# Interface mutations in a minibinder against a DUF4265 domain-containing protein

The target is a DUF4265 domain-containing protein from Bacteroidota.

Target sequence: MAEEQDKYVKILFKFFSEILNESAVETMWATIINAEKGLYKLDNIPFYAPVSCEDVVLAEYDEDEERLVYRQTIEHSGNSTIQVVMLDKTILTDDIRMIFNHLGCESEKFKEGYFVMEVLSTVKYEPIREKLNELQNDGIIDYAEPNLSNNHWY

Starting binder sequence: MSLFSRLYSETIRKIFKEFDEKMEEEALKEWLENYQDMSFEEYKNELLFSGPEEDGSNYYVYLAR

The predicted pose of the binder on its target:
Amino acid sequence: MAEEQDKYVKILFKFFSEILNESAVETMWATIINAEKGLYKLDNIPFYAPVSCEDVVLAEYDEDEERLVYRQTIEHSGNSTIQVVMLDKTILTDDIRMIFNHLGCESEKFKEGYFVMEVLSTVKYEPIREKLNELQNDGIIDYAEPNLSNNHWY
Amino acid sequence: MSLFSRLYSETIRKIFKEFDEKMEEEALKEWLENYQDMSFEEYKNELLFSGPEEDGSNYYVYLAR
């Protein structure tokens, strides 16, 4: 009981990646909501999987994979996931990440040149999208909106 | 058609394809240097099984599963 409160688990996501046009897998961290019911809350930002941080998901142990495997999303967090790639190789990825961090968005860097960021449900997307478009128009980045919540639709 | 396929420009698809190819190339190099006692496919599955560590290190995504 007490150990579950301090414990994170890994969940395997199996999906078709639209951007890669291939079947893919990604492992994500989650906290336990109710292990007996198979309910978990995602704790990192996906690089490719079609979910968002803090989504509540159903996951079950899979004998063939020998790990917890995602089955379905139970509750959307309201957060959105944005994928950002660097076009201007003279600019560091972390410098762009800091711009959006100052606008209220946390992010995770995959490699130099690619990061994902979370737009929390309580953050207005329009100022974020305006900055994304500005940097894109300047040839600095390109970006994708693989999972926009209802809070952030435009 | 999924909403995701509408969201991706040709430029961003090319960049992500290059990242995928680079990630596999790096895995192949590491496998050849250090892990030839298992097959390359087994090695890639071990990378995925390792997944993000509790502190977020050692992250891997790969295709063809």

Every structure and binding outcome here comes from computation, not experiment.

## Binder helix 2 and the C-terminal loop

Round 1 tests F16M in binder helix 2, where the phenylalanine lies against target I19, Y48, Q83, V85 and Y114. Computed binding is about the same, and the starting design stays. Methionine reaches the same residues, which suggests that this largely hydrophobic pocket does not require an aromatic ring.

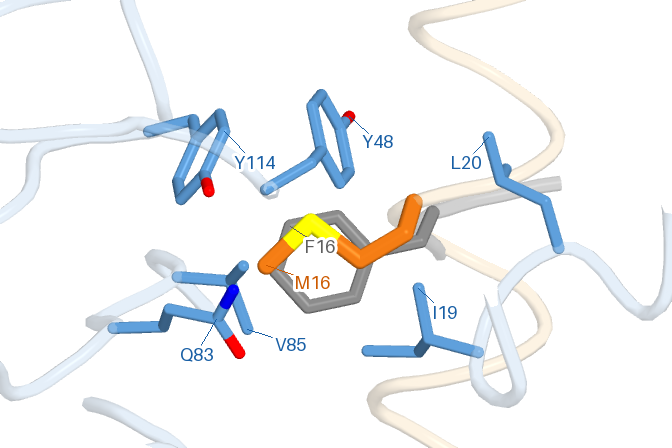
F16M beside target I19, Y48, V85 and Y114, with the old side chain gray, the new one orange and target residues blue. In every panel, a dashed line is a polar contact in that particular model; the text counts only contacts that most of the models share.

Round 2 makes Y59A in the binder's C-terminal loop, removing a tyrosine that hydrogen-bonds to target E26 and contacts F47 and F110. Computed binding holds steady, and the mutation is not kept. Alanine only grazes target F110, and binder Y62 loses its backbone bond to target V25. Binder V61 gains contact with target F110, which may compensate.

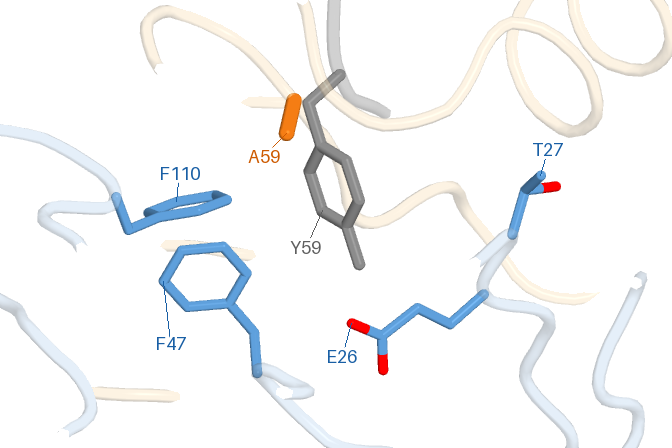
Y59A with target E26, T27, F47 and F110.

Round 3 introduces D20I in helix 2, where the aspartate only brushes target L20. Computed binding goes up, making this the best design so far. Isoleucine rests against target L20 and Y48, and a nonpolar side chain probably suits these neighbors better than a charge that is costly to bury. Nearby, binder Y8 gains a hydrogen bond to the backbone of target E145, while binder S9 loses one to target D142.

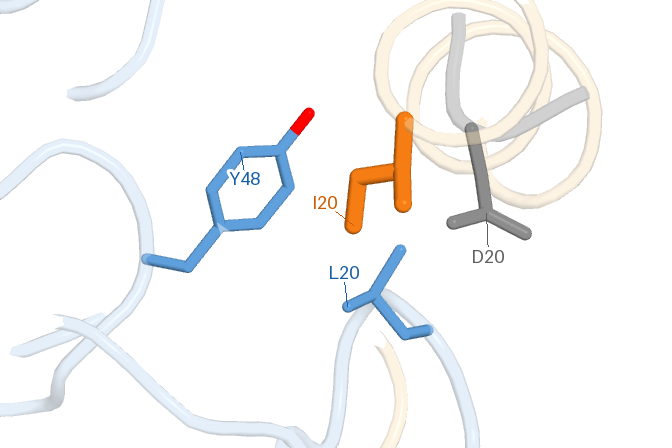
D20I with target L20 and Y48.

Round 4 tries R13N on the D20I design. The arginine, in helix 2, touches target I19 and hydrogen-bonds to the backbone of E18. With computed binding essentially unchanged, arginine stays. Asparagine bonds to the backbone of target I19 instead, so one polar contact may substitute for the other.

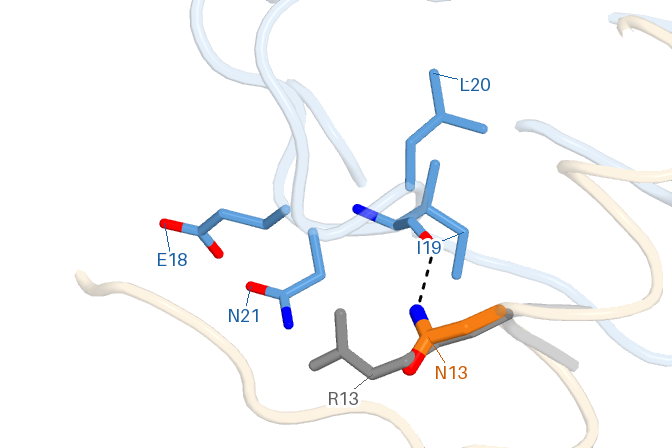
R13N with target E18, I19, L20 and N21.

Round 5 combines R13Y+Y59W+Y62L. Beforehand, binder R13 meets target E18 and I19, binder Y59 meets target E26, F47 and F110, and binder Y62 pairs its backbone with target V25. Computed binding goes down, and the set is dropped. The new tyrosine lies along target I19, L20 and N21, but tryptophan only skims target T27, and leucine touches target V25 without the backbone bond. Looser anchoring of the loop is a plausible cause, though no single mutation can be blamed.

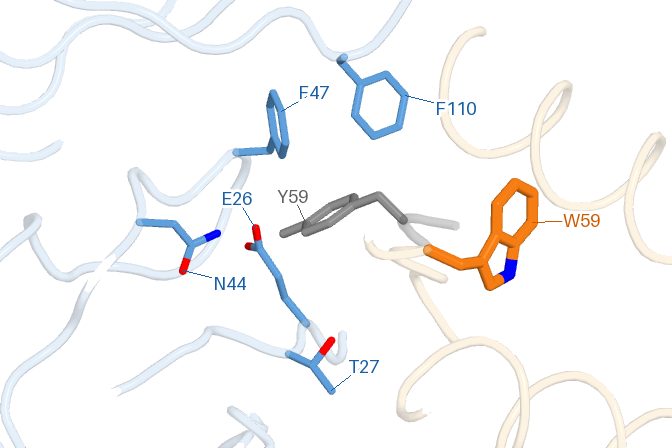
Y59W with target E26, T27, N44, F47 and F110.

## Binder helix 3, its adjoining loop and the helix 2 pocket

Round 6 tests F49Y in helix 3, where phenylalanine leans on target R67 and makes a backbone hydrogen bond to K10. Computed binding stays level, leaving the D20I design in place. Tyrosine retains both interactions and adds packing against target K10, apparently to little effect.

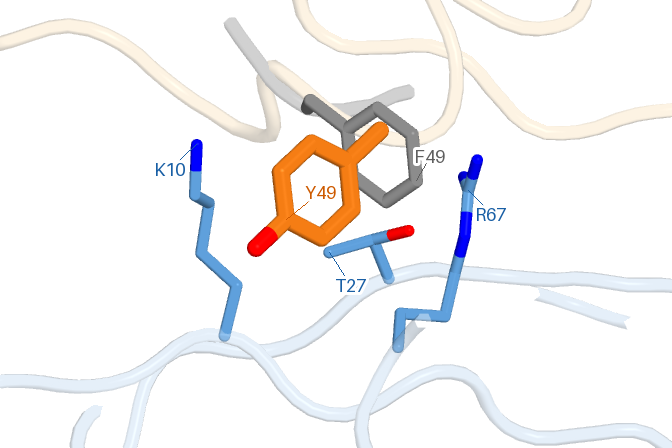
F49Y with target K10, T27 and R67.

Round 7 makes F16L, replacing the helix 2 ring that sits among target I19, Y48, Q83, V85 and Y114. Computed binding goes up, and F16L joins D20I in the best design so far. Leucine keeps these neighbors except Q83, while binder I12 gains target V85 and A144, and binder S9 regains its bond to target D142. The smaller, branched side chain may let the helix settle more closely. Unbranched methionine brings no such gain, although it is tested without D20I.

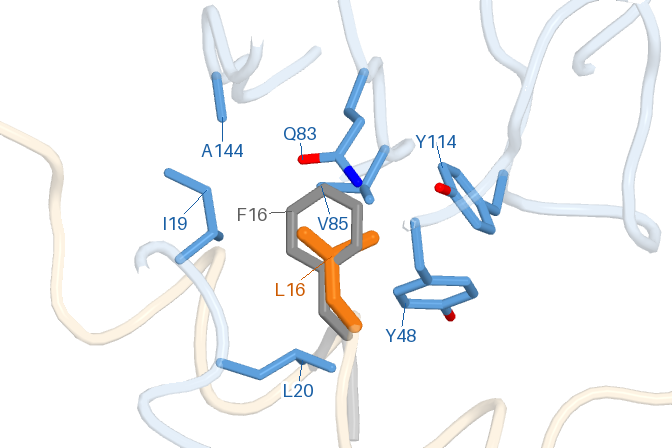
F16L with target I19, Y48, Q83, V85, Y114 and A144.

In round 8, S50D alters a helix 3 serine whose backbone hydrogen-bonds to target K10. Computed binding hardly moves, so serine remains. Aspartate makes the same backbone bond and forms no salt bridge with the lysine, which may be why the added charge matters little.

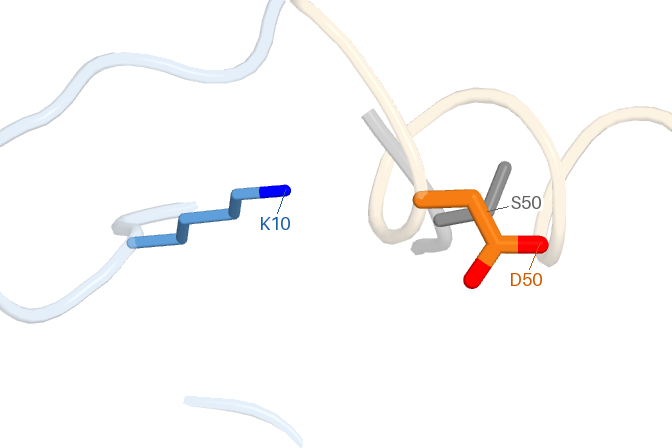
S50D with target K10.

Round 9 places E54V in the loop after helix 3, where the glutamate has no lasting contact with the target. There is no clear change in computed binding, and the mutation is set aside. Valine does not engage the target either. Binder Y59 loses its contacts with target E26 and F110, again suggesting that they are dispensable.

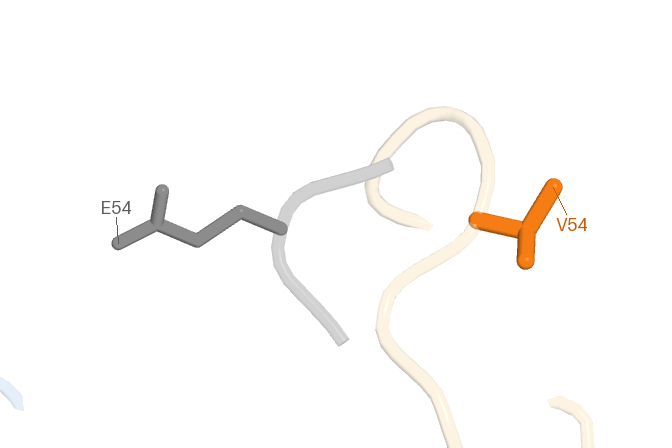
E54V, with the old binder laid onto the new pose and no target residue near enough to draw.

Round 10 tries F49I, exchanging the helix 3 ring that rests on target R67. Computed binding is similar, and phenylalanine is retained. Isoleucine also reaches target R67, and binder N45 gains a hydrogen bond to that arginine. The site seems to accept aromatic and aliphatic side chains alike.

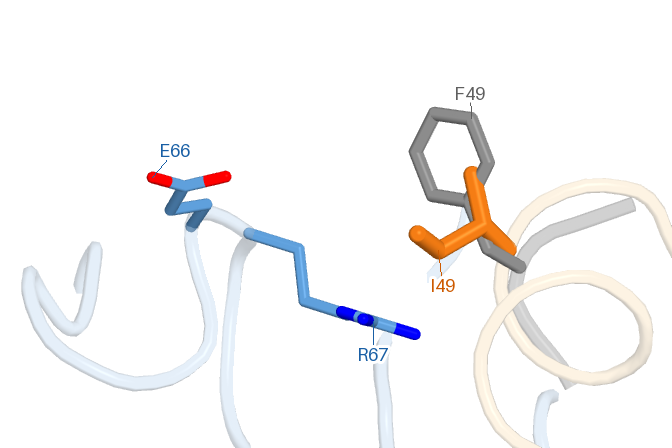
F49I with target E66 and R67.

## The surfaces around target F110 and V25

Round 11 combines I12V+F19Y+Y59W. In helix 2, binder I12 contacts target V85, D142, Y143 and A144, and binder F19 contacts target F110, K111, G113 and Y114. Binder Y59 meets target E26, F47 and F110. Computed binding remains about the same, and none is carried forward. Valine keeps only target D142 and Y143, tyrosine adds a hydrogen bond to the backbone of target E112, and tryptophan loses target E26. Gains and losses may cancel.

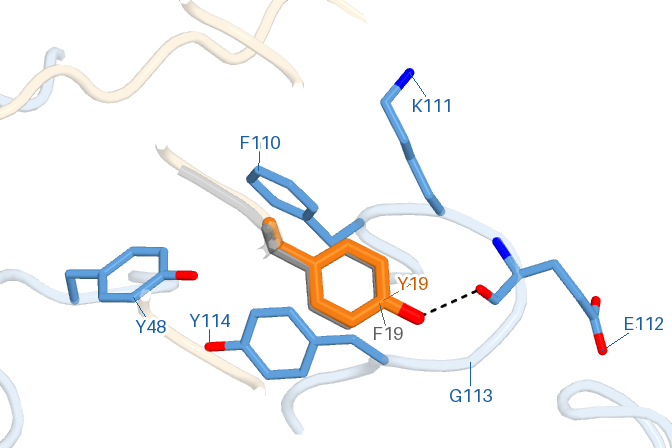
F19Y with target F110, K111, E112, G113 and Y114.

Round 12 introduces I15F+F19V+Y59R. The helix 2 isoleucine touches target V85, the phenylalanine covers the patch from target F110 to Y114, and the loop tyrosine meets target E26, F47 and F110. Computed binding shows no real shift, so the best design so far stands. Arginine forms salt bridges with target E26 and E108, and binder F15 adds target G113, but valine retains only target F110. Lost packing, or the cost of stripping water from the charges, may offset the new contacts.

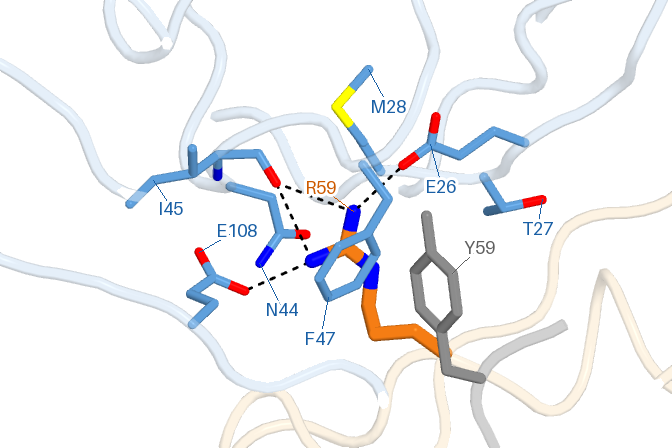
Y59R with target E26, N44, I45, F47 and E108.

Round 13 tests Y62F in the C-terminal loop, where tyrosine both touches target V25 and pairs with its backbone. Computed binding goes up, and Y62F is carried forward with D20I+F16L. Phenylalanine preserves the backbone bond but not the packing, while binder Y59 gains a hydrogen bond to the backbone of target T27. These contacts do not clearly explain why removing the hydroxyl helps.

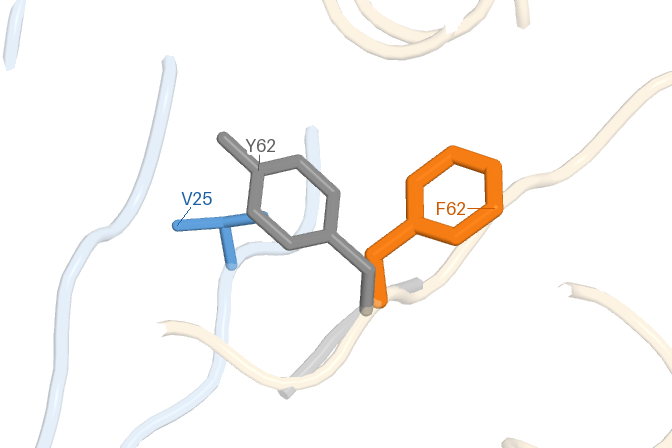
Y62F with target V25.

Round 14 makes F19S+F49Y+E54K. Binder F19 lies against target F110, K111, G113 and Y114, binder F49 meets target K10 and R67, and binder E54 just reaches target W29. Computed binding is level with the best design so far, and the set is not adopted. Serine keeps only target F110 and K111, tyrosine preserves the old contacts, and lysine settles against target W29. Either the ring at binder position 19 contributes little or the other mutations cover its loss.

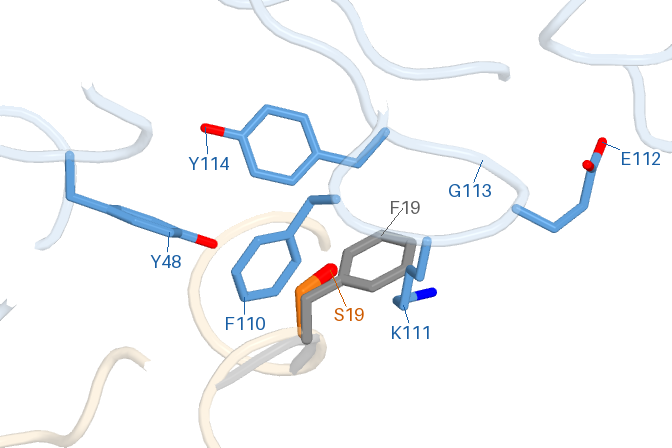
F19S with target F110, K111, G113 and Y114.

Round 15 applies Y59A to the D20I+F16L+Y62F design. Here the tyrosine touches target E26 and F47 and hydrogen-bonds to E26 and the T27 backbone. Computed binding is essentially unaffected, and tyrosine stays. Alanine gives up those bonds but contacts target F47 and F110, so a small nonpolar group appears sufficient beside these rings.

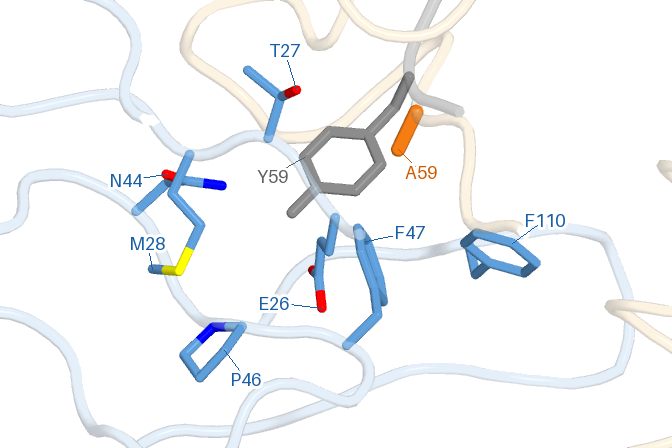
Y59A with target E26, T27, N44, F47 and F110.

Round 16 combines K17G+E53N+Y59A. Binder K17, in helix 2, forms a salt bridge with target E22. In the loop, binder E53 makes a backbone hydrogen bond to target W29, and binder Y59 meets target E26, T27 and F47. Computed binding goes up, and all three mutations enter the best design so far. Glycine only grazes target L20, asparagine lightly touches target W29 and N44, and alanine sits against target F47 and F110. The contacts, mostly losses, do not explain the gain. Since Y59A alone is neutral, the effect probably involves one or both of the other mutations.

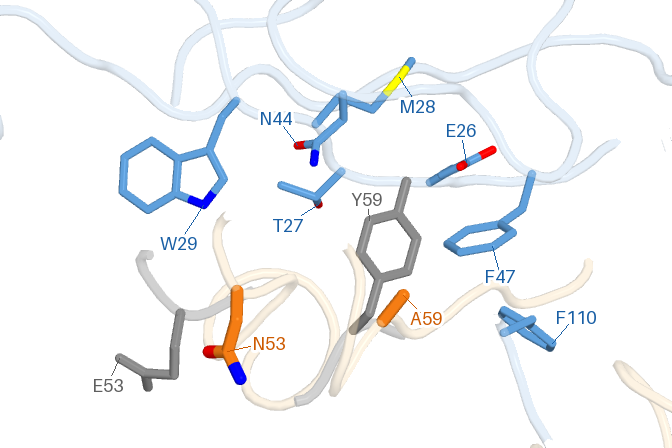
Y59A and E53N with target E26, W29, N44, F47 and F110.

Round 17 puts A59F+F62V+A64N into the C-terminal loop. Binder A59 touches target F47 and F110, binder F62 pairs its backbone with target V25, and binder A64 pairs with target S23 while touching A24. This time computed binding goes down, and the mutations are discarded. Both backbone pairings survive, phenylalanine adds target E26, and asparagine trades the contact with target A24 for hydrogen bonds to E22 and S23. Binder G51, V61 and L63 lose contacts with target K10, F110 and E22, respectively. The loop may fit less well overall, but the individual effects cannot be separated.

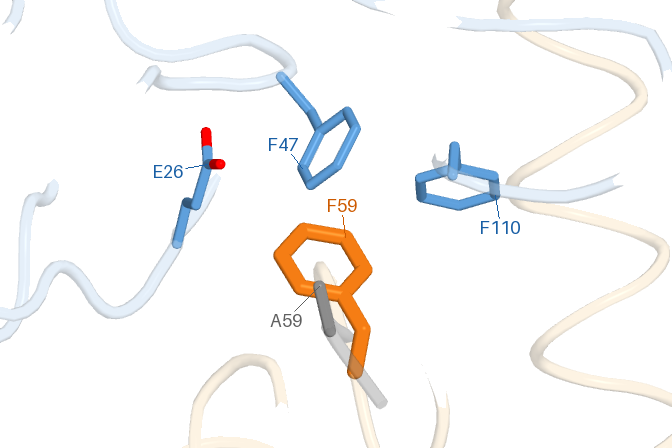
A59F with target E26, F47 and F110.

## Binder helix 1 and target W153

Round 18 tests R6W in helix 1, where arginine lies against target W153. Computed binding stays about where it is, and arginine is kept. Tryptophan finds no stable partner on the target, suggesting that the original contact contributes little.

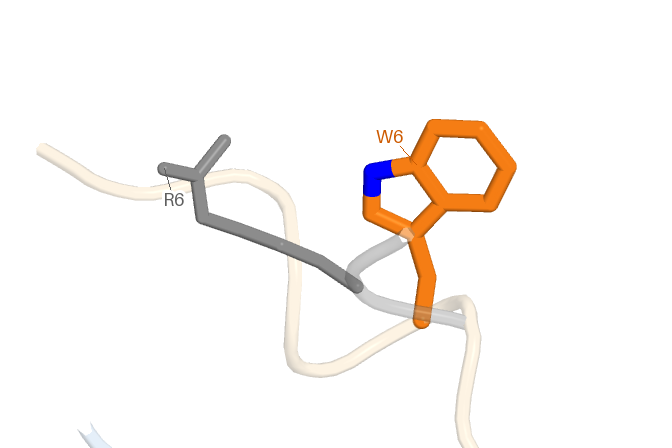
R6W, with the old binder superimposed on the new pose and no target residue close enough to show.

Round 19 tries R6L, replacing the same arginine beside target W153. Computed binding is again much the same, and the best design so far is retained. Leucine also makes no persistent contact, so this position seems peripheral to the interface.

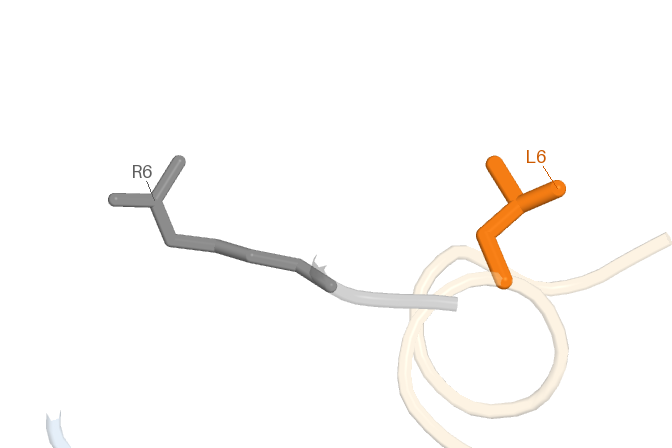
R6L, with the old binder overlaid on the new pose and no target residue within drawing range.

## The whole interface

The best design overall carries F16L+K17G+D20I+E53N+Y59A+Y62F. Its computed binding is far above that of the start, and its interface is predicted with confidence.

Final binder sequence: MSLFSRLYSETIRKILGEFIEKMEEEALKEWLENYQDMSFEEYKNELLFSGPNEDGSNAYVFLAR

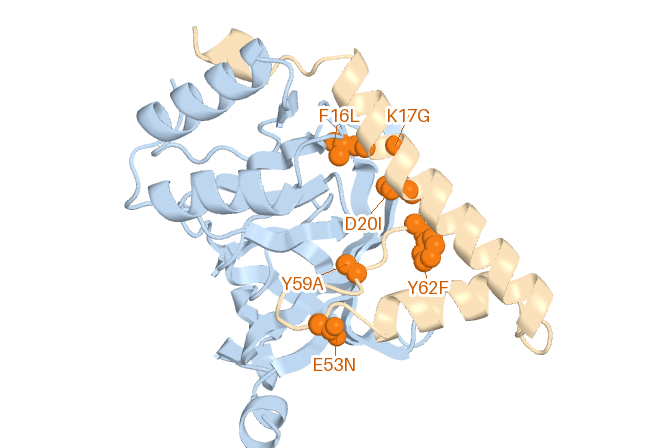
The final complex, with the target pale blue, the binder pale orange and side chains that differ from the start as orange spheres.

The predictions favor a nonpolar face on binder helix 2, formed by I12, I15, L16, F19, I20 and M23, over the surface that includes target I19, L20, Y48, V85, F110 and Y114. The clearest preferences are leucine over phenylalanine at binder position 16 and isoleucine over aspartate at position 20. Binder F19 makes broad contact, although variants with smaller residues there hold level when other mutations accompany them.

Binder helix 3 and the following loop attach largely through backbone hydrogen bonds, to target K10, S23, V25, T27, W29 and N44. Here the predictions favor phenylalanine over tyrosine at binder position 62, and alanine suffices at position 59. K17G and E53N are supported only as a set with Y59A. Binder positions 6, 13, 49, 50 and 54 tolerate the single mutations tried, without a predicted gain.

The predictions argue against aspartate beside target L20 and Y48. They also disfavor both combinations that pair a new aromatic residue at binder position 59 with an aliphatic one at 62, though each includes a third mutation. Added hydrogen bonds and salt bridges do not reliably raise computed binding, so the predictions favor fitting the nonpolar side chains first while preserving the loop's backbone pairing.